# Nanobody design against a DUF7668 domain protein

The site on this DUF7668 domain-containing protein from Asticcacaulis endophyticus posed a mixed chemical problem. Its strands placed greasy side chains beside glutamates and lysines, with a helix and a loop adding further aromatic and charged groups. A binder had to cover the nonpolar surface without leaving those charges buried and unpaired.

Target sequence: MPLVWKGIFVEIVSRFISGDYALSSRPVGVCEITPDRAEFIAAQIASYGDDLIELSDETWSRSVYVWMDGYWEVIIDLCMKDQGVSDLALLAKIYEGEDEKFIFKVESVYVP

Starting nanobody (VHH): EVQLLESGGGLVQPGGSLRLSCAASGRLSDMLFVAWFRQAPGKERELVSEIIVRTFTDYADSVKGRFTISRDNSKNTLYLQMNSLKPEDTAVYYCNARLTRRGLVANYWGQGTLVTVSS

Computed backbone of the complex, before any changes:
Amino acid sequence: MPLVWKGIFVEIVSRFISGDYALSSRPVGVCEITPDRAEFIAAQIASYGDDLIELSDETWSRSVYVWMDGYWEVIIDLCMKDQGVSDLALLAKIYEGEDEKFIFKVESVYVP
Amino acid sequence: EVQLLESGGGLVQPGGSLRLSCAASGRLSDMLFVAWFRQAPGKERELVSEIIVRTFTDYADSVKGRFTISRDNSKNTLYLQMNSLKPEDTAVYYCNARLTRRGLVANYWGQGTLVTVSS
């Protein structure tokens, strides 16, 4: 996982921890999440039975990114207070934008 | 491990309809993503539609309202219903399925089925 991508995902998870599931306050290059998807993500996290915490370095050894012919598909296991790195996954896409910048779109949070 | 076999492609007039099927040898209900991609001559392969298991279904902007992705777990089959077909929908359509488990990614592709939209 590239370092610049790791930094952006850390910031995204920080927003979720603070209750900003729509990413209304977000880093440059991160898409806002629609209200219906934000509500779903909040419910998945709340119903998991443990408290979401900041991403730990252990999650990066389990994370995956796959080129899908126009975007990167990214899967990151979220970290929980009592469980550490969990099976609750963040699903995202990364697009190449203009001027060699990346665009990050969170698709869902889900237990596989 | 998992083999995907598409069918239902063919020649159709503009405005017509086709239903693509993808039969799988492994359980599609175990996959995190099941999807249709397409590749037109001289272009890169692009995502047409996908189901993220028990979360969301998404479509490319160019097919919204015309195409419907679905699956039948009892038949272990993924479908793409294509209505109001246009010449720009001409492509080889590929079935795709992905499984993620503890840092492992299994990414399966079918061989494709040709759809030609022409008068």

All structures and outcomes here were inferred by computer prediction rather than measured. Numbering runs sequentially along each chain and follows no antibody scheme. Each variant was built on, and compared with, the best design at that point, called the current lead.

## Variant 1: R54F and N96F

The binder's R54, in CDR2, had no lasting contact with the target, and N96, in CDR3, only grazed target M68. Replacing both with phenylalanine was predicted to be harmful, so the starting design remained the current lead.

F54 found no partner, while F96 settled against M68. CDR2 gained contacts with the target's helix, but binder V105 lost target V66. Exposing a greasy ring at position 54 may have carried a cost, though the two effects could not be separated.

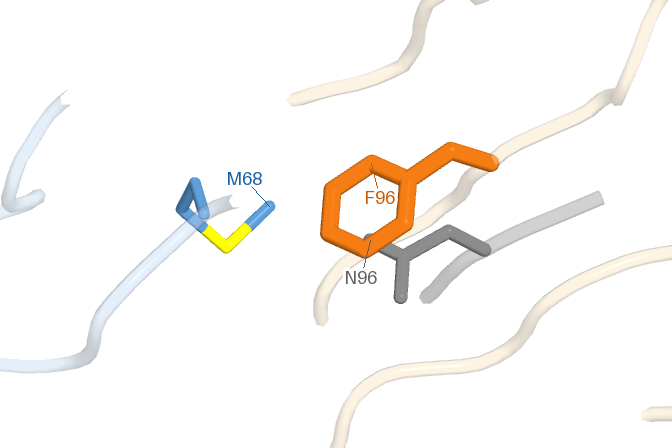
N96F beside target M68, with the old side chain in gray, the new one in orange and target residues in blue. Throughout, dashed lines are the polar contacts of just the one model drawn; the text counts only contacts that most of the models share.

## Variant 2: T55R

T55 in CDR2 rested against F40 on the target's helix. Arginine here was predicted to be helpful, and the variant became the current lead.

R55 kept the F40 contact, and binder V53 now also reached target S108. No new salt bridge appeared, so the benefit may have come from arginine's long nonpolar stem covering the ring while its charged tip stayed in water.

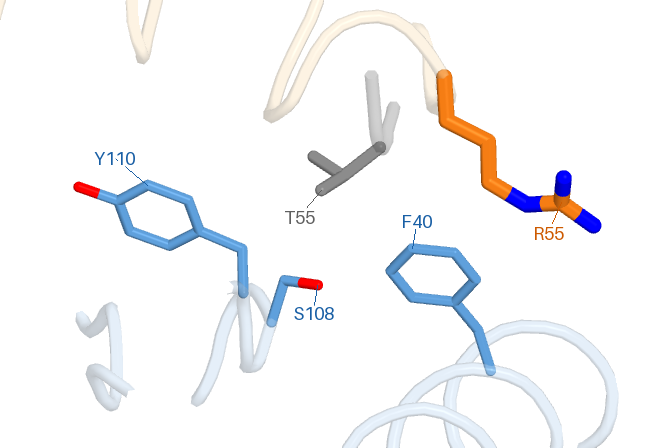
T55R with target F40, S108 and Y110.

## Variant 3: F56H

The neighboring CDR2 residue, F56, lay against target D36, R37 and F40. The prediction for histidine was harmful, and phenylalanine stayed.

H56 still met R37 and F40 and added a hydrogen bond to target S108, but it lost D36, and binder V53 lost S108. The hydrogen bond probably could not repay the loss of a larger, less polar ring against the helix.

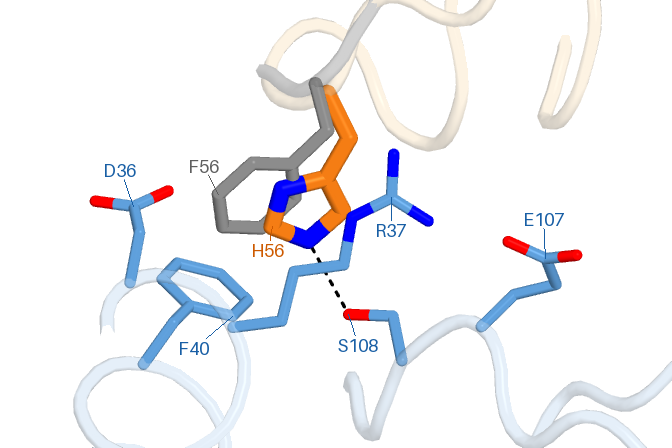
F56H among target D36, R37, F40, E107 and S108.

## Variant 4: G103V

In the current lead, G103 in CDR3 brushed target R62 and V64. Valine was predicted to be harmful and was not kept.

V103 made only marginal contact with V64, although binder D58 gained a salt bridge to target K105. A branched side chain may have restricted a loop that relied on glycine's flexibility, while burying little in return.

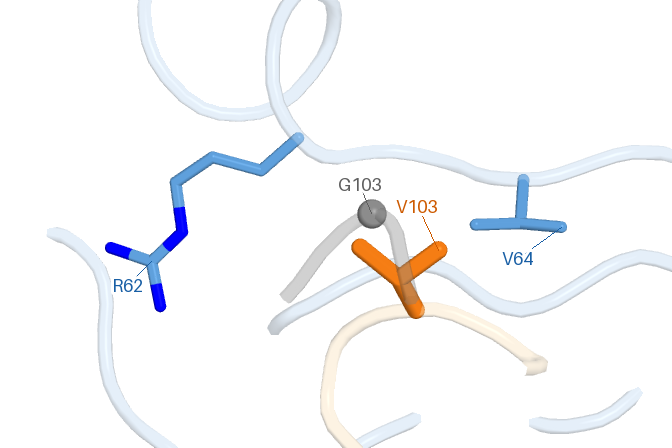
G103V near target R62 and V64.

## Variant 5: I52H and R98A

I52 in CDR2 leaned on target E107. R98 in CDR3 lay against target M68 and E73 and formed a salt bridge with the latter. Together, the replacements were predicted to be severely harmful, and both were discarded.

The model could no longer place the nanobody reliably. Alanine could supply neither arginine's reach nor its charge, which suggested a cost in leaving E73 unpaired, but H52 may also have contributed.

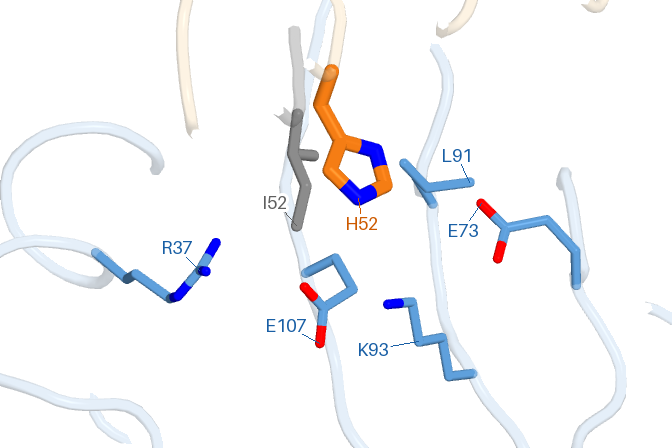
I52H with target R37, E73, L91, K93 and E107.

## Variant 6: F56Y and T57D

This CDR2 pair changed F56, which covered target D36, R37 and F40, and T57, which had only a glancing contact with R37. The predicted effect was very harmful, leaving the current lead unchanged.

No trustworthy binding arrangement emerged. Tyrosine's hydroxyl may have fitted poorly against the helix, or aspartate may have added unwelcome charge beside the binder's own D58.

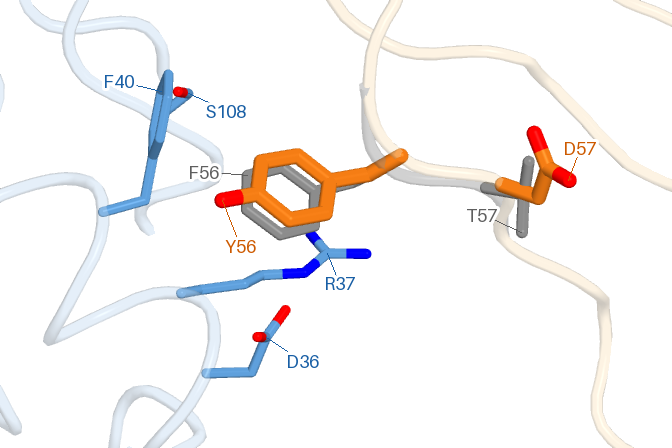
F56Y and T57D beside target D36, R37, F40 and S108.

## Variant 7: V53G and T100R

V53 in CDR2 touched target F40, S108 and Y110, while T100 in CDR3 sat on target V64 and I75. The combination was predicted to be strongly harmful and went no further.

The modelled placement was too uncertain for contacts to be read. Glycine removed a compact nonpolar side chain, and arginine brought bulk and charge to a greasy patch, so either could have been responsible.

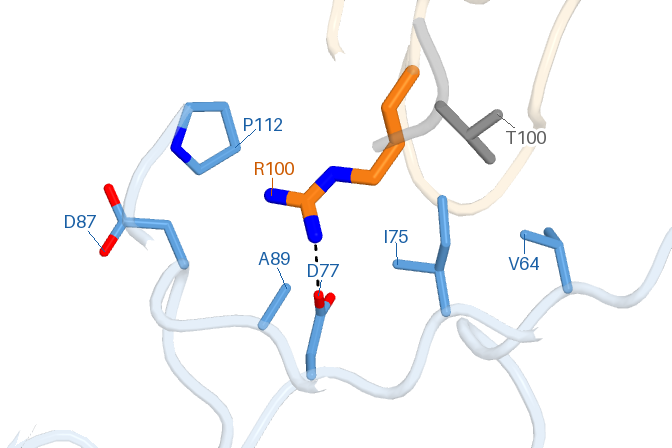
T100R with target V64, I75, D77, D87, A89 and P112.

## Variant 8: T57Y and T100N

Two binder threonines were replaced: T57, at the fringe of target R37, and T100, against target V64 and I75. The model predicted a harmful result, so neither replacement was retained.

Y57 gained no real hold on R37. N100 kept I75 and formed a hydrogen bond to target E73, but lost V64. An amide may have suited this nonpolar patch less well, though the tyrosine could share the blame.

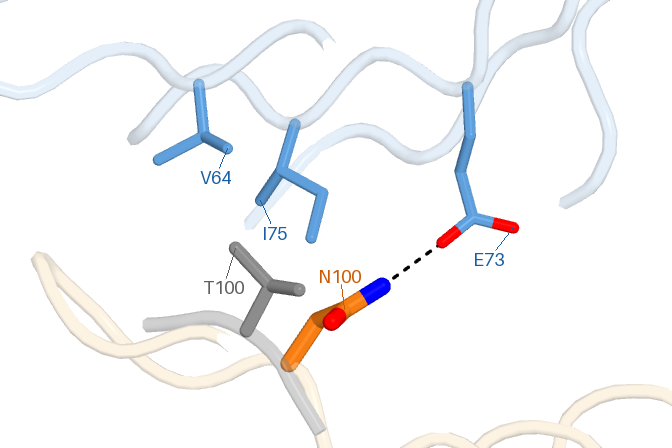
T100N with target V64, E73 and I75.

## Variant 9: F56W and R98H

Binder F56 lay on target D36, R37 and F40, and binder R98 touched target M68 and paired with E73. Changing them together was predicted to be highly harmful, and the current lead stood.

The nanobody shifted on the target. W56 met the same helix residues, while H98 kept M68 but offered E73 a hydrogen bond in place of the salt bridge. Binder F37, V53 and V105 each lost a contact. Weaker charge pairing, tryptophan's bulk or both may have caused the displacement.

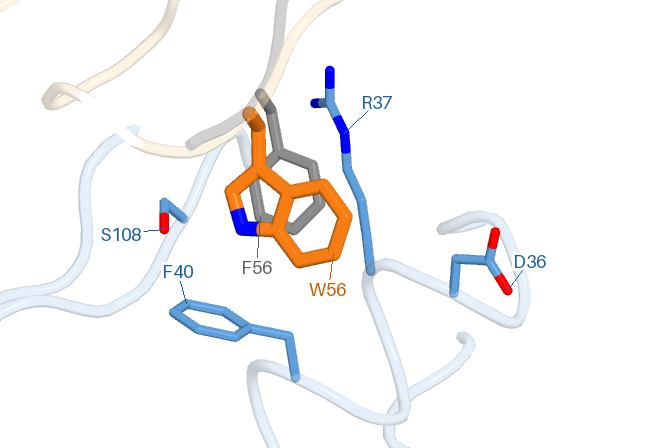
F56W against target D36, R37, F40 and S108.

## Variant 10: F33V and V53F

F33 in CDR1 contacted target E73 and L91, and V53 in CDR2 contacted target F40, S108 and Y110. Exchanging their residue types was predicted to be harmful, and the exchange was dropped.

V33 scarcely reached E73 and L91, while F53 retained F40 and Y110 but not S108. The ring at position 53 may have been too bulky for its space, although this variant alone could not establish that.

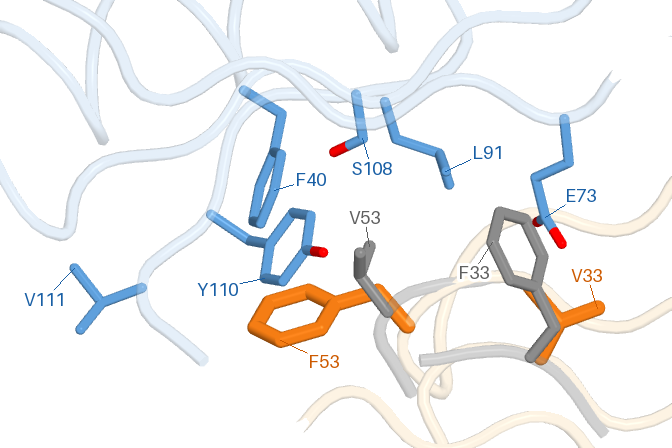
V53F and F33V with target F40, E73, L91, S108 and Y110.

## Variant 11: L32F

L32 in CDR1 nestled against target L91 and Y110. Phenylalanine came out as harmful in the prediction, so leucine remained.

F32 kept Y110 but traded L91 for target P112. Binder F33 and T100 gained contacts with Y110, and F33 lost target E73. The rigid ring seemed to fit less well than leucine beside L91 and to rearrange its neighbors.

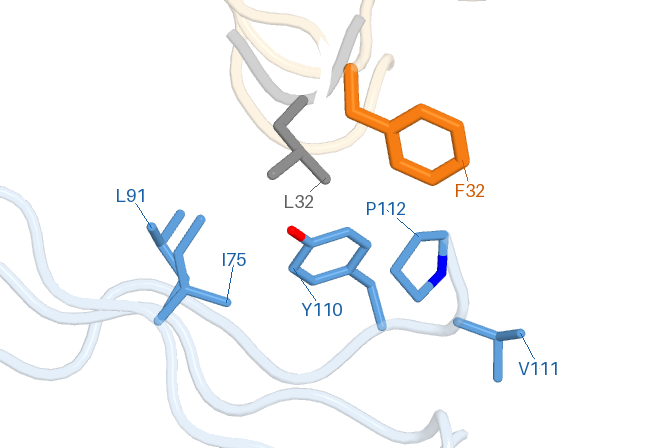
L32F with target I75, L91, Y110 and P112.

## Variant 12: T57I and V105L

T57 in CDR2 skimmed target R37, and V105 in CDR3 rested on target V64 and V66. This pair was predicted to be helpful and joined T55R in the current lead.

I57 still made little contact with R37. L105 gave up V64, kept V66 and extended to target E73 and I75, while binder R102 no longer sat close to the like charge of target R62. Leucine's longer reach across the strands was a plausible explanation, but neither replacement was tested alone.

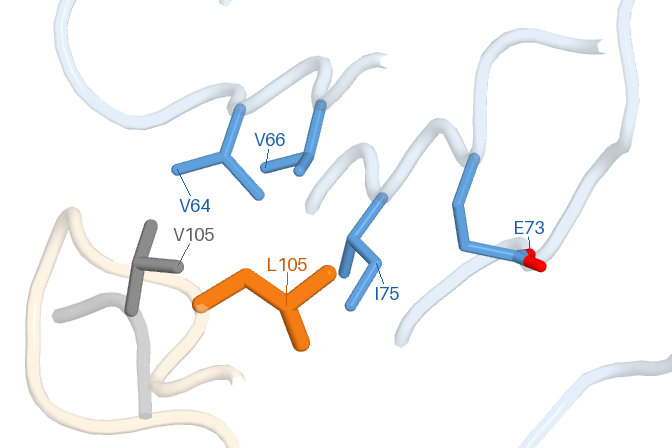
V105L over target V64, V66, E73 and I75.

## Variant 13: F33V and T100P

By now, binder F33 touched target E73 and E107, and binder T100 touched target I75. The two replacements were predicted to be helpful, and both entered the current lead.

V33 made only faint contact with target E73 and L91, and P100 lay against target Y110 instead of I75. Binder R98 gained a hydrogen bond to target Y71, while binder V53 and R54 lost their contacts with Y110. Proline may have steadied CDR3 and given Y110 a nonpolar partner, and valine may have relieved crowding near the glutamates. Their separate contributions remained unknown.

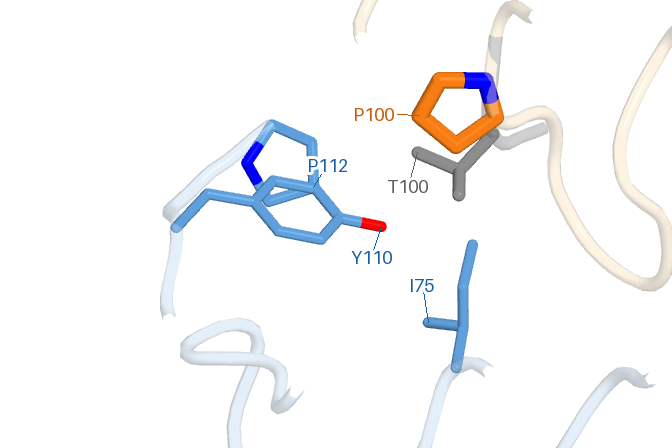
T100P with target I75, Y110 and P112.

## Variant 14: V53F

In this current lead, V53 in CDR2 contacted only target S108. On its own, phenylalanine was predicted to be harmful, and valine was kept.

F53 reached target F40 and Y110 but left S108, and the backbone hydrogen bond from binder I57 to target R37 disappeared. The larger ring probably nudged CDR2 out of position, which would also fit the result of variant 10.

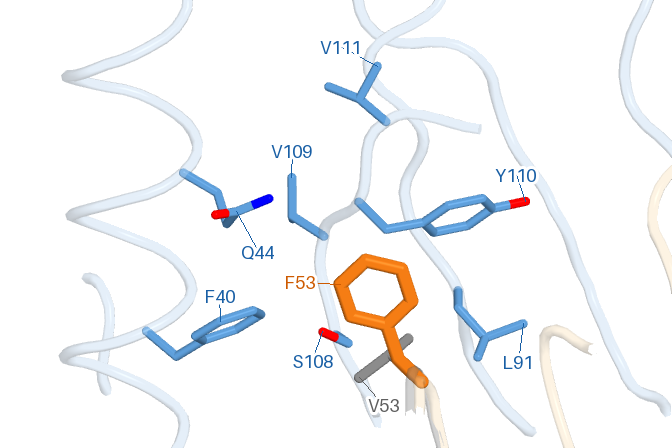
V53F with target F40, L91, S108 and Y110.

## Variant 15: L99I

L99 in CDR3 had no persistent target contact. Isoleucine was predicted to be harmless but offered no gain, so the current lead did not change.

I99 likewise stayed clear of the target, which probably explained why a similar nonpolar side chain made so little difference.

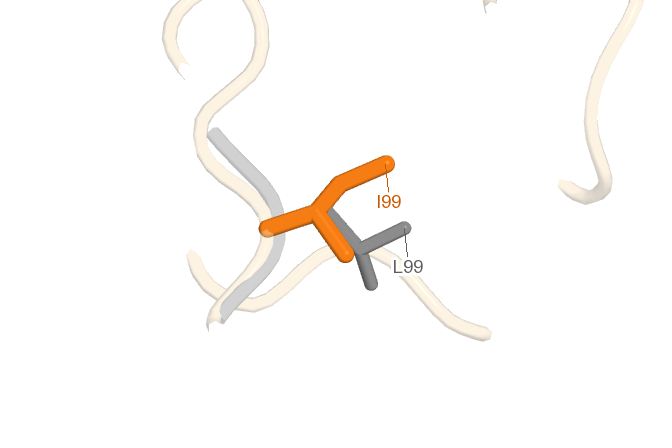
L99I, with no target residue close enough to be drawn.

## Variant 16: R102D

R102 in CDR3 had no regular partner on the target. Reversing its charge was predicted to be harmless, with no clear advantage, and arginine stayed.

D102 found no partner either. The position probably faced solvent, where either charge could be accommodated.

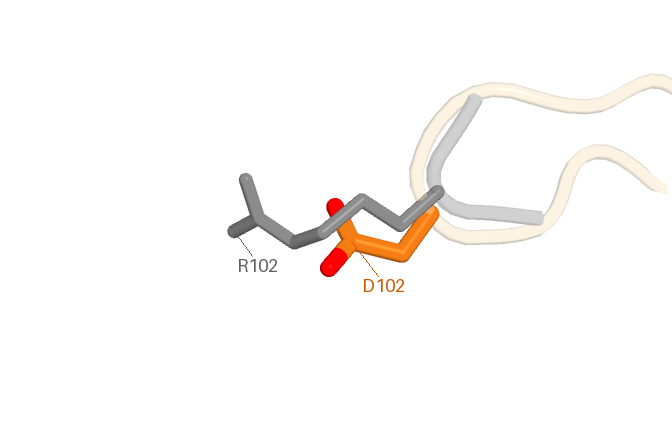
R102D, with no target residue near enough to be shown.

## The resulting design

The best design overall was variant 13, carrying F33V, T55R, T57I, T100P and V105L. It was predicted to be far better than the starting nanobody, and its interface was modelled with confidence.

Final sequence: EVQLLESGGGLVQPGGSLRLSCAASGRLSDMLVVAWFRQAPGKERELVSEIIVRRFIDYADSVKGRFTISRDNSKNTLYLQMNSLKPEDTAVYYCNARLPRRGLLANYWGQGTLVTVSS

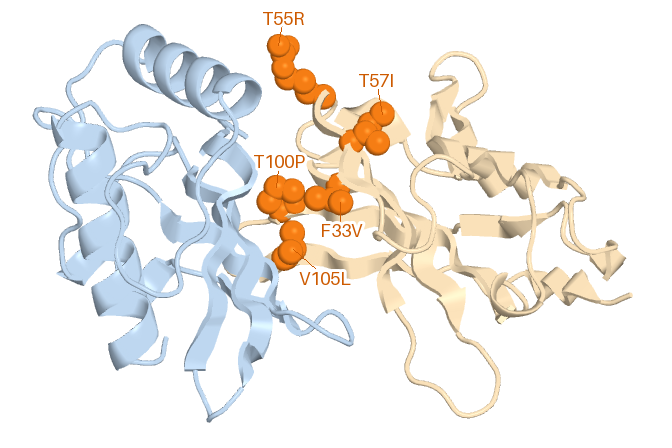
The whole final complex, with the target in pale blue, the binder in pale orange and side chains that differ from the start as orange spheres.

## What this target wants from a binder

At the target's helix, the predictions favored binder R55 against F40 and phenylalanine at position 56 against R37 and F40, with a compact valine at 53 beside target S108. Across the strands, they favored nonpolar side chains of moderate size: binder L32 on target L91 and Y110, and, as parts of paired replacements, L105 on target V66 and I75 and P100 on target Y110.

The target's charges had complementary partners in the final model. Binder R98 paired with target E73, binder D58 with target R37 and K105, binder E50 with target K93, and binder R45 with target D69. The framework residues F37, L47 and W109 covered the target's M68 and Y71. Of these binder positions only 98 was varied, always alongside another replacement, and both variants lacking its arginine were predicted to be much worse.

The predictions argued against phenylalanine at binder positions 32 and 53, histidine at 56 and valine at 103, while positions 99 and 102 tolerated the replacements tried. Overall, they favored close-fitting nonpolar contacts and preserved charge pairs over added aromatic bulk or an extra hydrogen bond gained at the expense of fit.